# Mutating a minibinder against a ChsH2 OB-fold protein

The target was a ChsH2 C-terminal OB-fold domain-containing protein from Bacillales.

Target sequence: MKVYQCAHCEYASVSSKYRCPSCGTGSLQEQEVSSKGSVYSYTDIHIAPAEFAHLAPYTVVLVQLDEAKVKVTVRMNSEVSIGDAVDLDHVENGAYVYTK

Starting binder: GGVREIDVVITALETGEVLKDTVKEIENIPDRMDTILTLALTEIMENFKKSKGFEIEIPDLGMVIYMTKKQVKRLADKLDIDKKQFPDFFNNQ

The two are predicted to dock like this:
């Protein structure tokens, strides 16, 4: 998984930026990091619009990566708890699908 | 610390279509609002990609937020949401 790590501080981002917004001085360097992380927060979608109603209930998860100080939004098809160790299973239409 | 449950209701203003969810987070995290908004905007960008206006209601906080599609894009950028996951929302008319 590609992230953009500040050369000066611990800031990381999913997108390239010309200057670190955290420390104000470092440049961001492209790094390849493990997709492994832990569940930081999640949401259970109970009612979805008509186009997606067949997928409900489903879960959107915010994952804190182990190797970078960045959170990523992912899909999961299984039950989750905050703090669960999780990893990338596959990419579906550009979206990350994670599993325990 | 406990786990807090926060209800979110999102309405597409043009159609009246609704998404309802429950956000789970650890109490007293320093980025509480950013976390709630990140999940809410992710759901907007994925589930309402053709809509141009949205209402986000967070009843537990007494908040109602109205956003245009352009405002959603700007806030998503500020929250560092991975825009590559939502090509239809960012590149579609």
């Amino acid at each position: 998984m590609k992230v953009y790590q500040c050369a000066h501080c611990e800031y990381a981002s999913v997108s390239s930026k010309y200057r670190c917004p955290s420390c104000g001085t470092g440049s961001l360097q492209e790094q390849e990091v493990s997709s492994k992380g832990s569940v930081y927060s999640y949401t259970d979608i109970h009612i979805a619009p008509a186009e997606f109603a067949h997928l409900a209930p489903y879960t959107v998860v915010l994952v804190q990566l182990d190797e970078a100080k960045v959170k990523v939004t992912v899909r999961m098809n299984s039950e989750v708890s905050i703090g669960d160790a999780v990893d990338l299973d596959h990419v579906e239409n550009g979206a990350y699908v994670y599993t325990k | 610390g406990g786990v807090r449950e926060i209800d979110v209701v999102i309405t597409a203003l043009e159609t009246g279509e609704v998404l309802k969810d429950t956000v789970k987070e650890i109490e007293n995290i320093p980025d509480r609002m950013d976390t709630i908004l990140t999940l809410a905007l992710t759901e907007i960008m994925e589930n309402f990609k053709k809509s141009k206006g949205f209402e986000i209601e967070i009843p537990d906080l007494g908040m109602v937020i109205y956003m245009t599609k352009k405002q959603v894009k700007r806030l998503a950028d500020k929250l560092d949401i991975d825009k590559k996951q939502f090509p239809d929302f960012f590149n579609n008319q």

All structures and binding effects here were predicted from computer models, not measured.

## Mutant 1

Predicted affinity with p.Glu17Asp and p.Leu19Arg declined steeply from the starting design, the first reference. On the binder's second strand, Glu17 had touched target Pro49 and hydrogen-bonded to the Ala50 backbone, while Leu19 lay against Ile45 and Pro49. The mutant could not be placed reliably. Shortening one side chain and putting charge on a hydrophobic patch were both plausible causes.

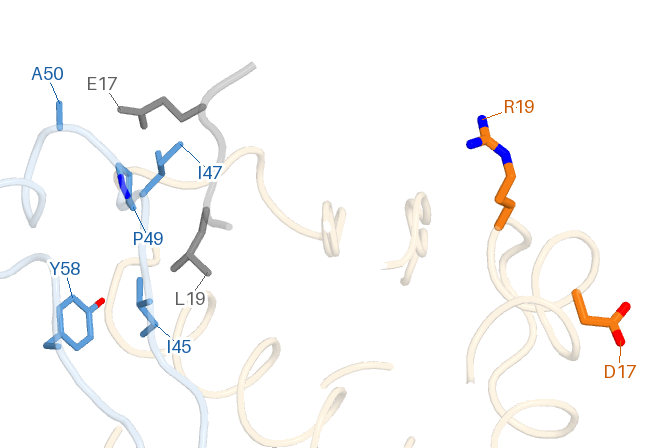
p.Glu17Asp and p.Leu19Arg overlaid on the reference near target Ile45, Pro49 and Ala50, with old side chains gray, new ones orange and target residues blue. Each close-up shows one of several predicted models, with close polar atoms joined by dashes; a bond that most other predictions lack is treated as absent in the text.

## Mutant 2

Under p.Lys24Gly and p.Asp80Asn, modelled affinity fell sharply. Binder Lys24, on the second strand, had paired backbones with target Tyr42 and formed a salt bridge with Asp44. Binder Asp80, in a loop, had hydrogen-bonded to target Ser13 and Val14 and formed a salt bridge with Lys17. No dependable pose emerged, perhaps because both charge pairs were removed and glycine loosened the strand.

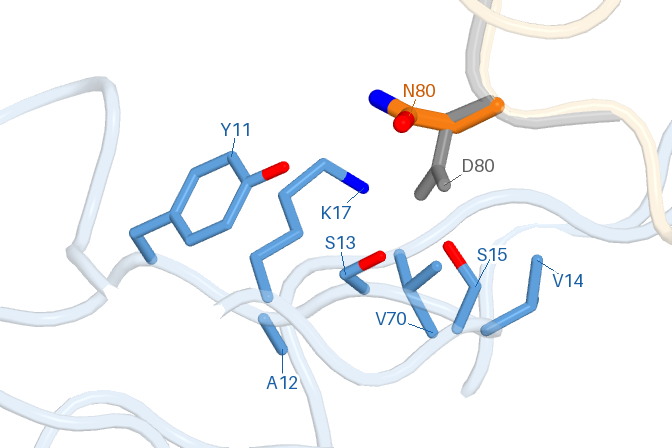
p.Asp80Asn overlaid on the reference near target Ser13, Val14 and Lys17.

## Mutant 3

Predicted affinity for the p.Val3Ile and p.Glu43Gln mutant went up. Binder Ile3, on the first strand, kept valine's contact with target Ile82. On the first helix, Glu43 had rested against target Ile45 and Val60; glutamine stayed on Ile45 and gained a hydrogen bond to target Thr43. A neutral amide probably suited this greasy surface better than a carboxylate, although neither mutation was tested alone. Both were carried into the new reference.

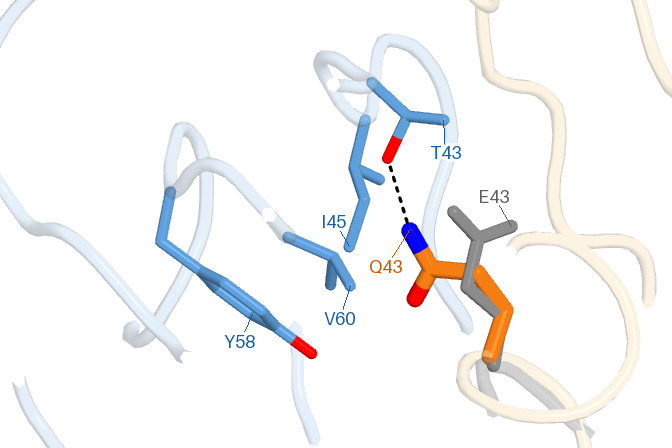
p.Glu43Gln beside target Thr43, Ile45 and Val60.

## Mutant 4

For p.Ile3Met and p.Val23His, the prediction was a large decline from the reference. Binder Met3 still reached target Ile82. Val23, on the second strand, had only grazed target residues 41–43, whereas histidine pressed on Thr43. Binder Lys20 lost its backbone hydrogen bonds to target His46 and Ile47, suggesting that the paired strands had partly peeled apart.

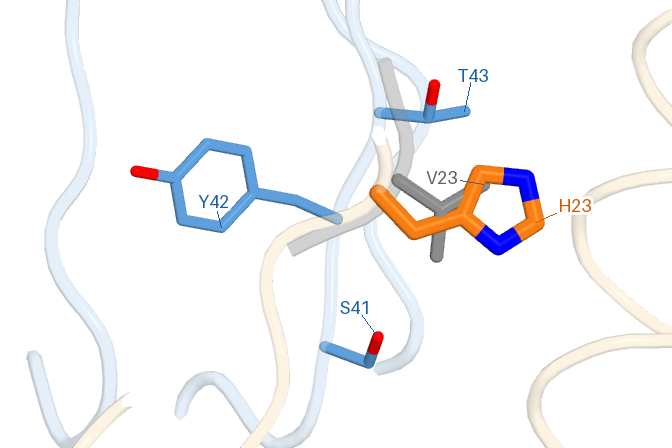
p.Val23His beside target Ser41, Tyr42 and Thr43.

## Mutant 5

Under p.Val23Ile and p.Glu25Gln, computed affinity held steady, and the reference stayed. Like their predecessors, these second-strand residues merely brushed the target, Ile23 at residues 41–43 and Gln25 at Ser41 and Ile82. Conservative changes at such marginal contacts apparently mattered little.

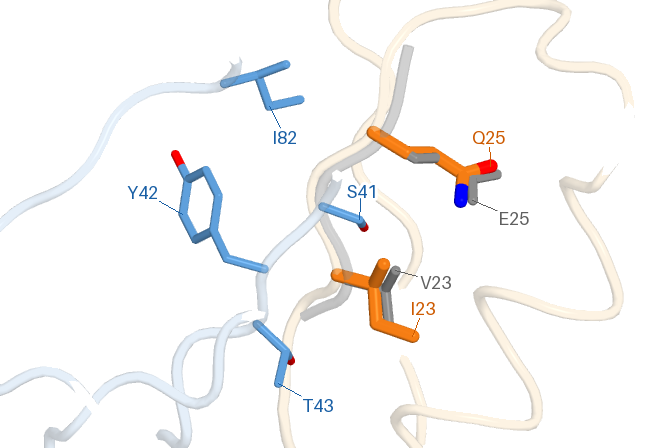
p.Val23Ile and p.Glu25Gln near target Ser41, Thr43 and Ile82.

## Mutant 6

Predicted affinity for the p.Val23Ile and p.Leu39Phe mutant went down. Binder Leu39, on the first helix, had nestled against target residues 41–43 and Val60. Phenylalanine also reached Val61 and Leu62, and Ile23 now leaned on target Thr43, but binder Gln85 lost hold of target Tyr96. Since Ile23 had just been tolerated, the ring was the likelier culprit, perhaps by crowding the interface.

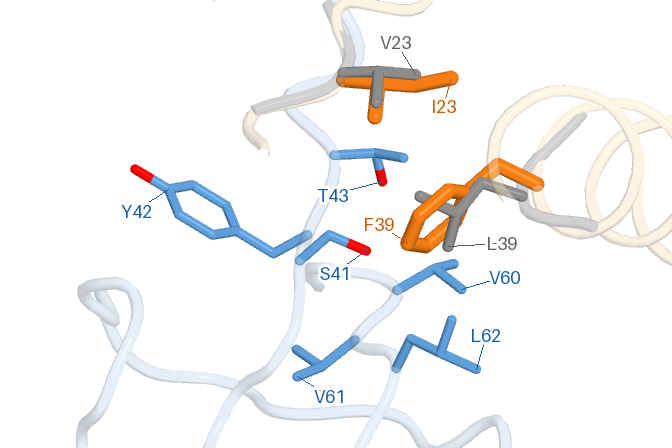
p.Leu39Phe and p.Val23Ile against target Tyr42, Thr43, Val60 and Leu62.

## Mutant 7

With p.Leu19Val and p.Ile81Tyr, the models showed a steep decline from the reference. The shorter binder Val19 kept target Pro49 but no longer reached Ile45. In the binder loop, Tyr81 only skimmed target Val14 and Thr73, much as isoleucine had. Lost hydrophobic cover may have contributed, though tyrosine's cost was unknown.

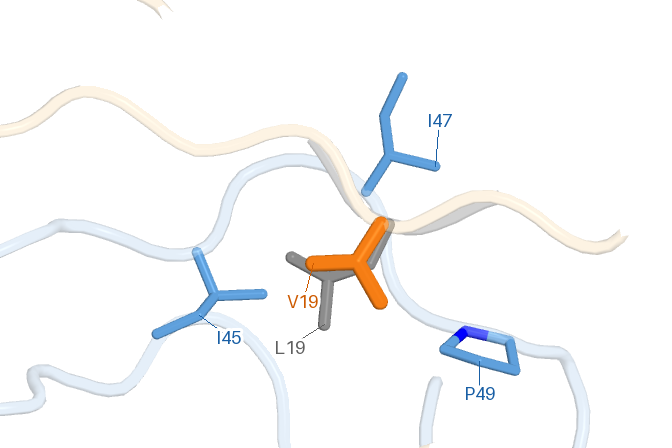
p.Leu19Val near target Ile45, Ile47 and Pro49.

## Mutant 8

Under p.Val23Leu and p.Asp88Phe, expected affinity dropped sharply, and no convincing complex formed. Binder Val23 had been marginal, and Asp88, on the third helix, had made no consistent target contact, so the contacts did not explain the loss.

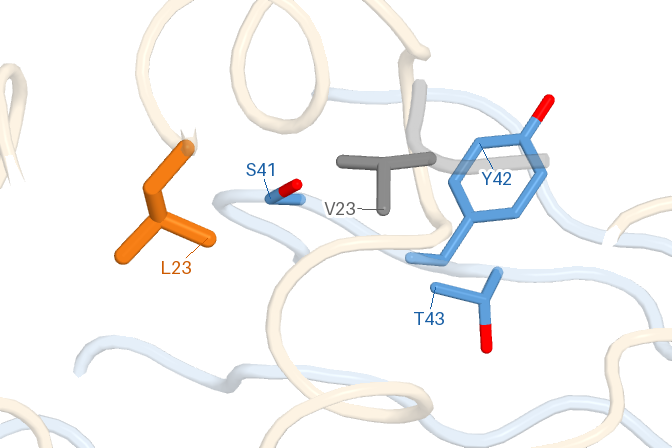
p.Val23Leu overlaid on the reference near target Ser41, Tyr42 and Thr43.

## Mutant 9

Predicted affinity for the p.Glu17Lys and p.Leu39Arg mutant went far down, leaving its pose uncertain. Binder Glu17 had sat near the like-charged target Glu51, so lysine might have helped there. Arginine, however, put a long, charged chain where Leu39 had fitted against target Tyr42 and Val60, which seemed the greater liability.

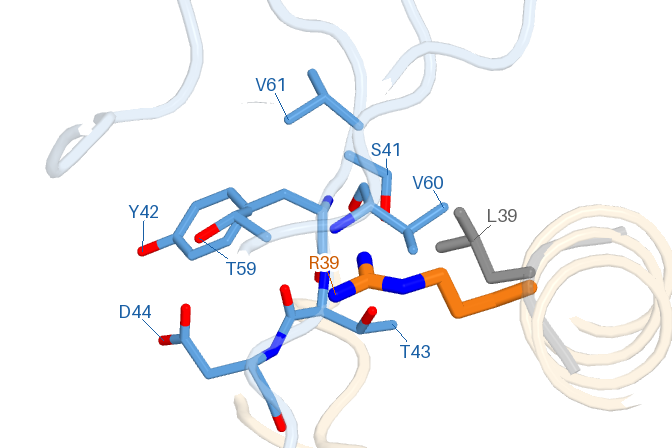
p.Leu39Arg overlaid on the reference near target Tyr42, Thr43 and Val60.

## Mutant 10

The prediction for p.Lys24Trp and p.Asp31Val was a severe decline from the reference. Binder Asp31, in a loop, had hydrogen-bonded to target Tyr40 and formed a salt bridge with Lys71. Valine could do neither, nor could tryptophan replace Lys24's charge pairing with target Asp44. Either loss might explain why the binder found no settled position.

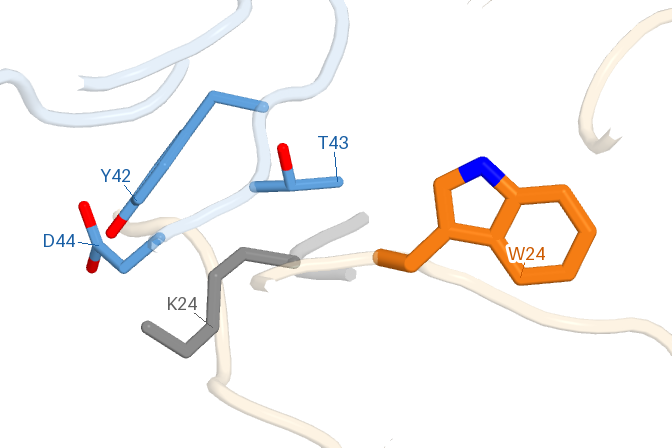
p.Lys24Trp overlaid on the reference near target Tyr42, Thr43 and Asp44.

## Mutant 11

Under p.Val23Thr and p.Gln85Ala, modelled affinity went down. Binder Thr23 gained a hydrogen bond to target Thr43. Gln85, in a binder loop, had hydrogen-bonded to the backbone of target Thr73 and Tyr96 and lain along residues 94–96; alanine touched only Ala95. Losing the amide probably outweighed the new bond.

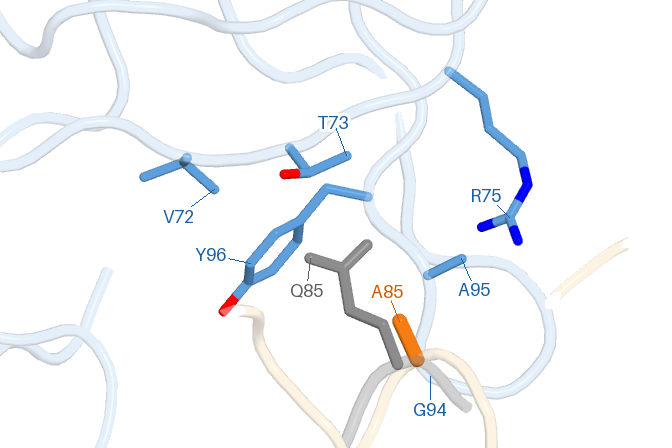
p.Gln85Ala beside target Thr73, Gly94, Ala95 and Tyr96.

## Mutant 12

Predicted affinity for the p.Leu19Val and p.Asp82Ile mutant fell steeply. In the binder loop, Ile82 kept aspartate's contact with target Val14 but traded its hydrogen bond to Tyr96 for nonpolar contact. Binder Val19 slipped off target Ile45 and Pro49, and neighbouring Lys20 again lost its backbone pairing. This second large loss with Val19 suggested that leucine helped hold the strand down.

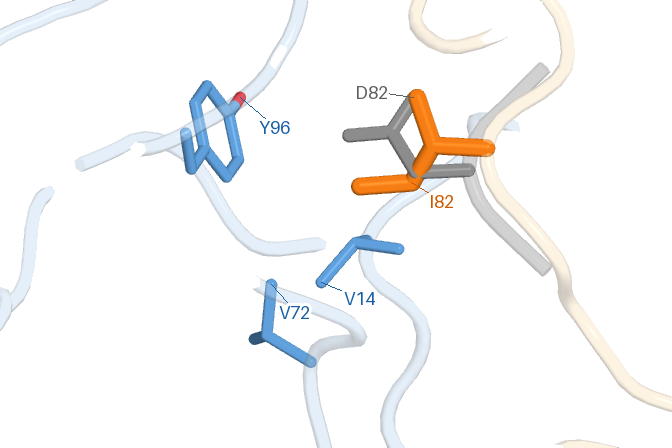
p.Asp82Ile beside target Val14, Val72 and Tyr96.

## Mutant 13

For p.Val23Ala and p.Asp31Lys, computed affinity declined greatly from the reference, with no trustworthy pose. Lysine at binder position 31 would have faced target Lys71, turning attraction into repulsion. Alanine, which favors strands less than valine does, may have added to the loss.

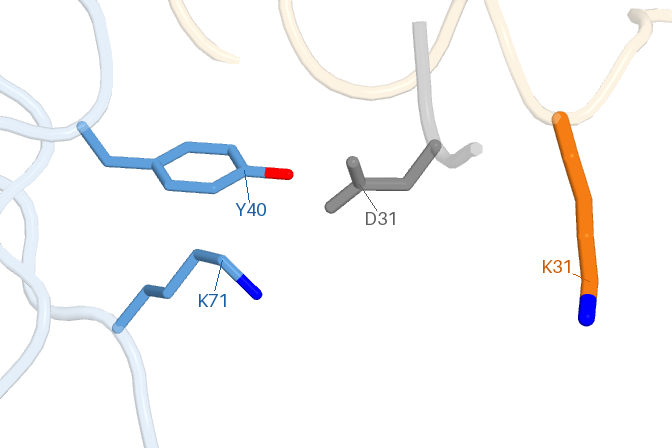
p.Asp31Lys overlaid on the reference near target Tyr40 and Lys71.

## Mutant 14

Under p.Val23Leu and p.Asp82His, predicted affinity plunged, and the binder's placement was unresolved. Histidine replaced the aspartate that had contacted target Val14 and Tyr96. Leu23 had now appeared in two large losses, hinting that the binder strand preferred a beta-branched residue, though neither mutant isolated it.

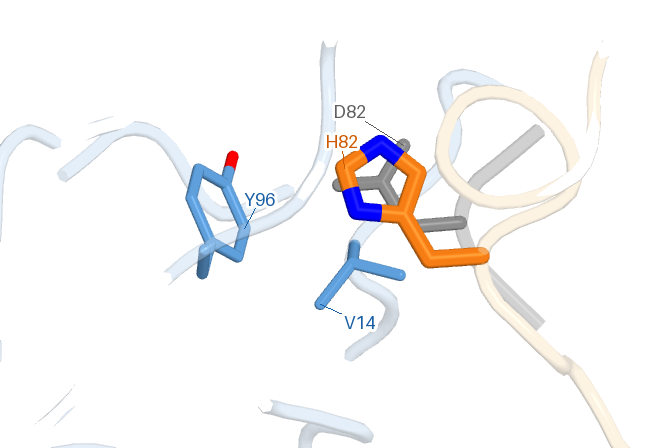
p.Asp82His near target Val14 and Tyr96.

## Mutant 15

Predicted affinity for the p.Asp21Leu and p.Glu46Met mutant went up. On the binder's second strand, Leu21 gave up aspartate's hydrogen bond to target Thr43 and its contact with Ile45, but still rested on Thr43. On the first helix, Met46 exchanged a salt bridge with target Arg75 for packing against Val60 and Arg75. Binder Leu19 shifted from target Pro49 to Ala48. Replacing two acids with nonpolar chains probably suited this largely hydrophobic face, and the pair entered the reference.

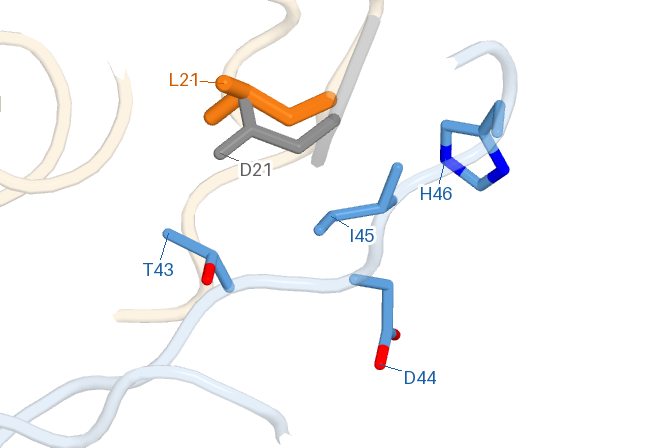
p.Asp21Leu beside target Thr43, Asp44 and Ile45.

## Mutant 16

With p.Glu25His and p.Asp82Phe, the prediction showed no real departure from the reference, which was retained. Binder His25 remained peripheral, while Phe82 added target Tyr96 to the existing Val14 contact. Aspartate was apparently dispensable here, strengthening the suspicion against Val19 and Leu23 in the earlier pairs.

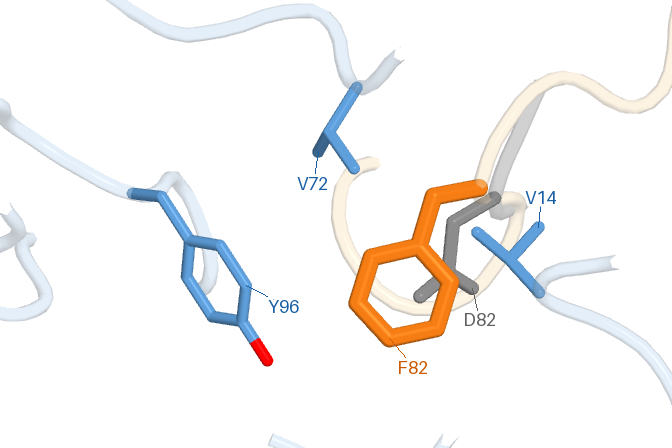
p.Asp82Phe beside target Val14, Val72 and Tyr96.

## Mutant 17

Under p.Glu25Leu and p.Gln43His, modelled affinity went up. Binder Leu25 still only grazed target Ser41 and Ile82. Binder His43 kept glutamine's hydrogen bond to target Thr43 and its contacts with Ile45 and Val60, and added packing on Thr43, while Met46 reached target Tyr58. The ring plausibly filled the site better, though leucine may have shared the credit. Both mutations were kept.

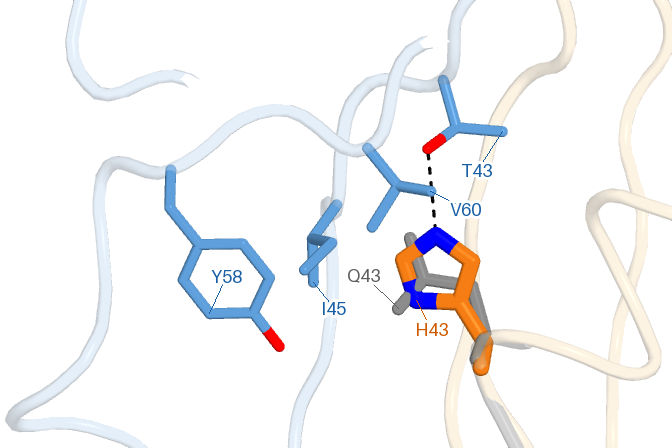
p.Gln43His against target Thr43, Ile45, Tyr58 and Val60.

## What the predictions favor

Mutant 17 was the best design, ranking far above the start with a confidently modelled interface. It carried p.Val3Ile, p.Asp21Leu, p.Glu25Leu, p.Glu43His and p.Glu46Met.

Final binder: GGIREIDVVITALETGEVLKLTVKLIENIPDRMDTILTLALTHIMMNFKKSKGFEIEIPDLGMVIYMTKKQVKRLADKLDIDKKQFPDFFNNQ

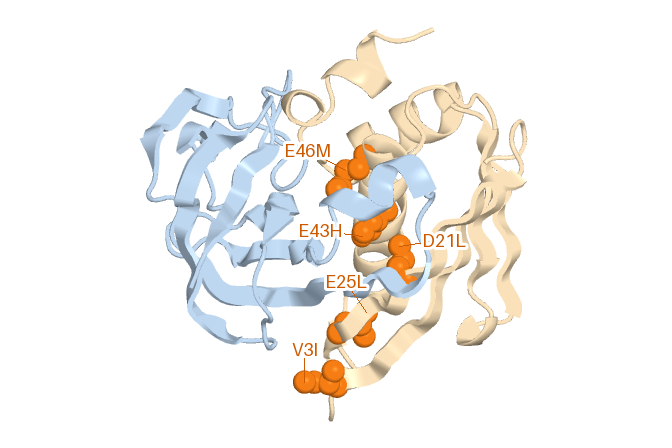
The final complex, with the target pale blue, the binder pale orange and side chains differing from the start as orange spheres.

Although mutations always came in pairs, the predictions favored a consistent arrangement: binder residues 20–24 paired with the target strand spanning Tyr42 to Ile47, and uncharged side chains over target Thr43, Ile45, Tyr58 and Val60. That meant leucine at binder positions 19, 21 and 39, a neutral hydrogen-bonding residue at 43 and methionine at 46. Around this core, they favored keeping binder Lys24, Asp31 and Asp80 opposite target Asp44, Lys71 and Lys17, respectively, and binder Gln85 against the target backbone. Binder position 25 was permissive, and 82 accepted phenylalanine.

The changes to avoid, on these predictions, were shortening binder Leu19, charging position 19 or 39, enlarging Leu39, straying from valine or isoleucine at 23, and stripping away the salt bridges and hydrogen bonds made by Lys24, Asp31, Asp80 and Gln85.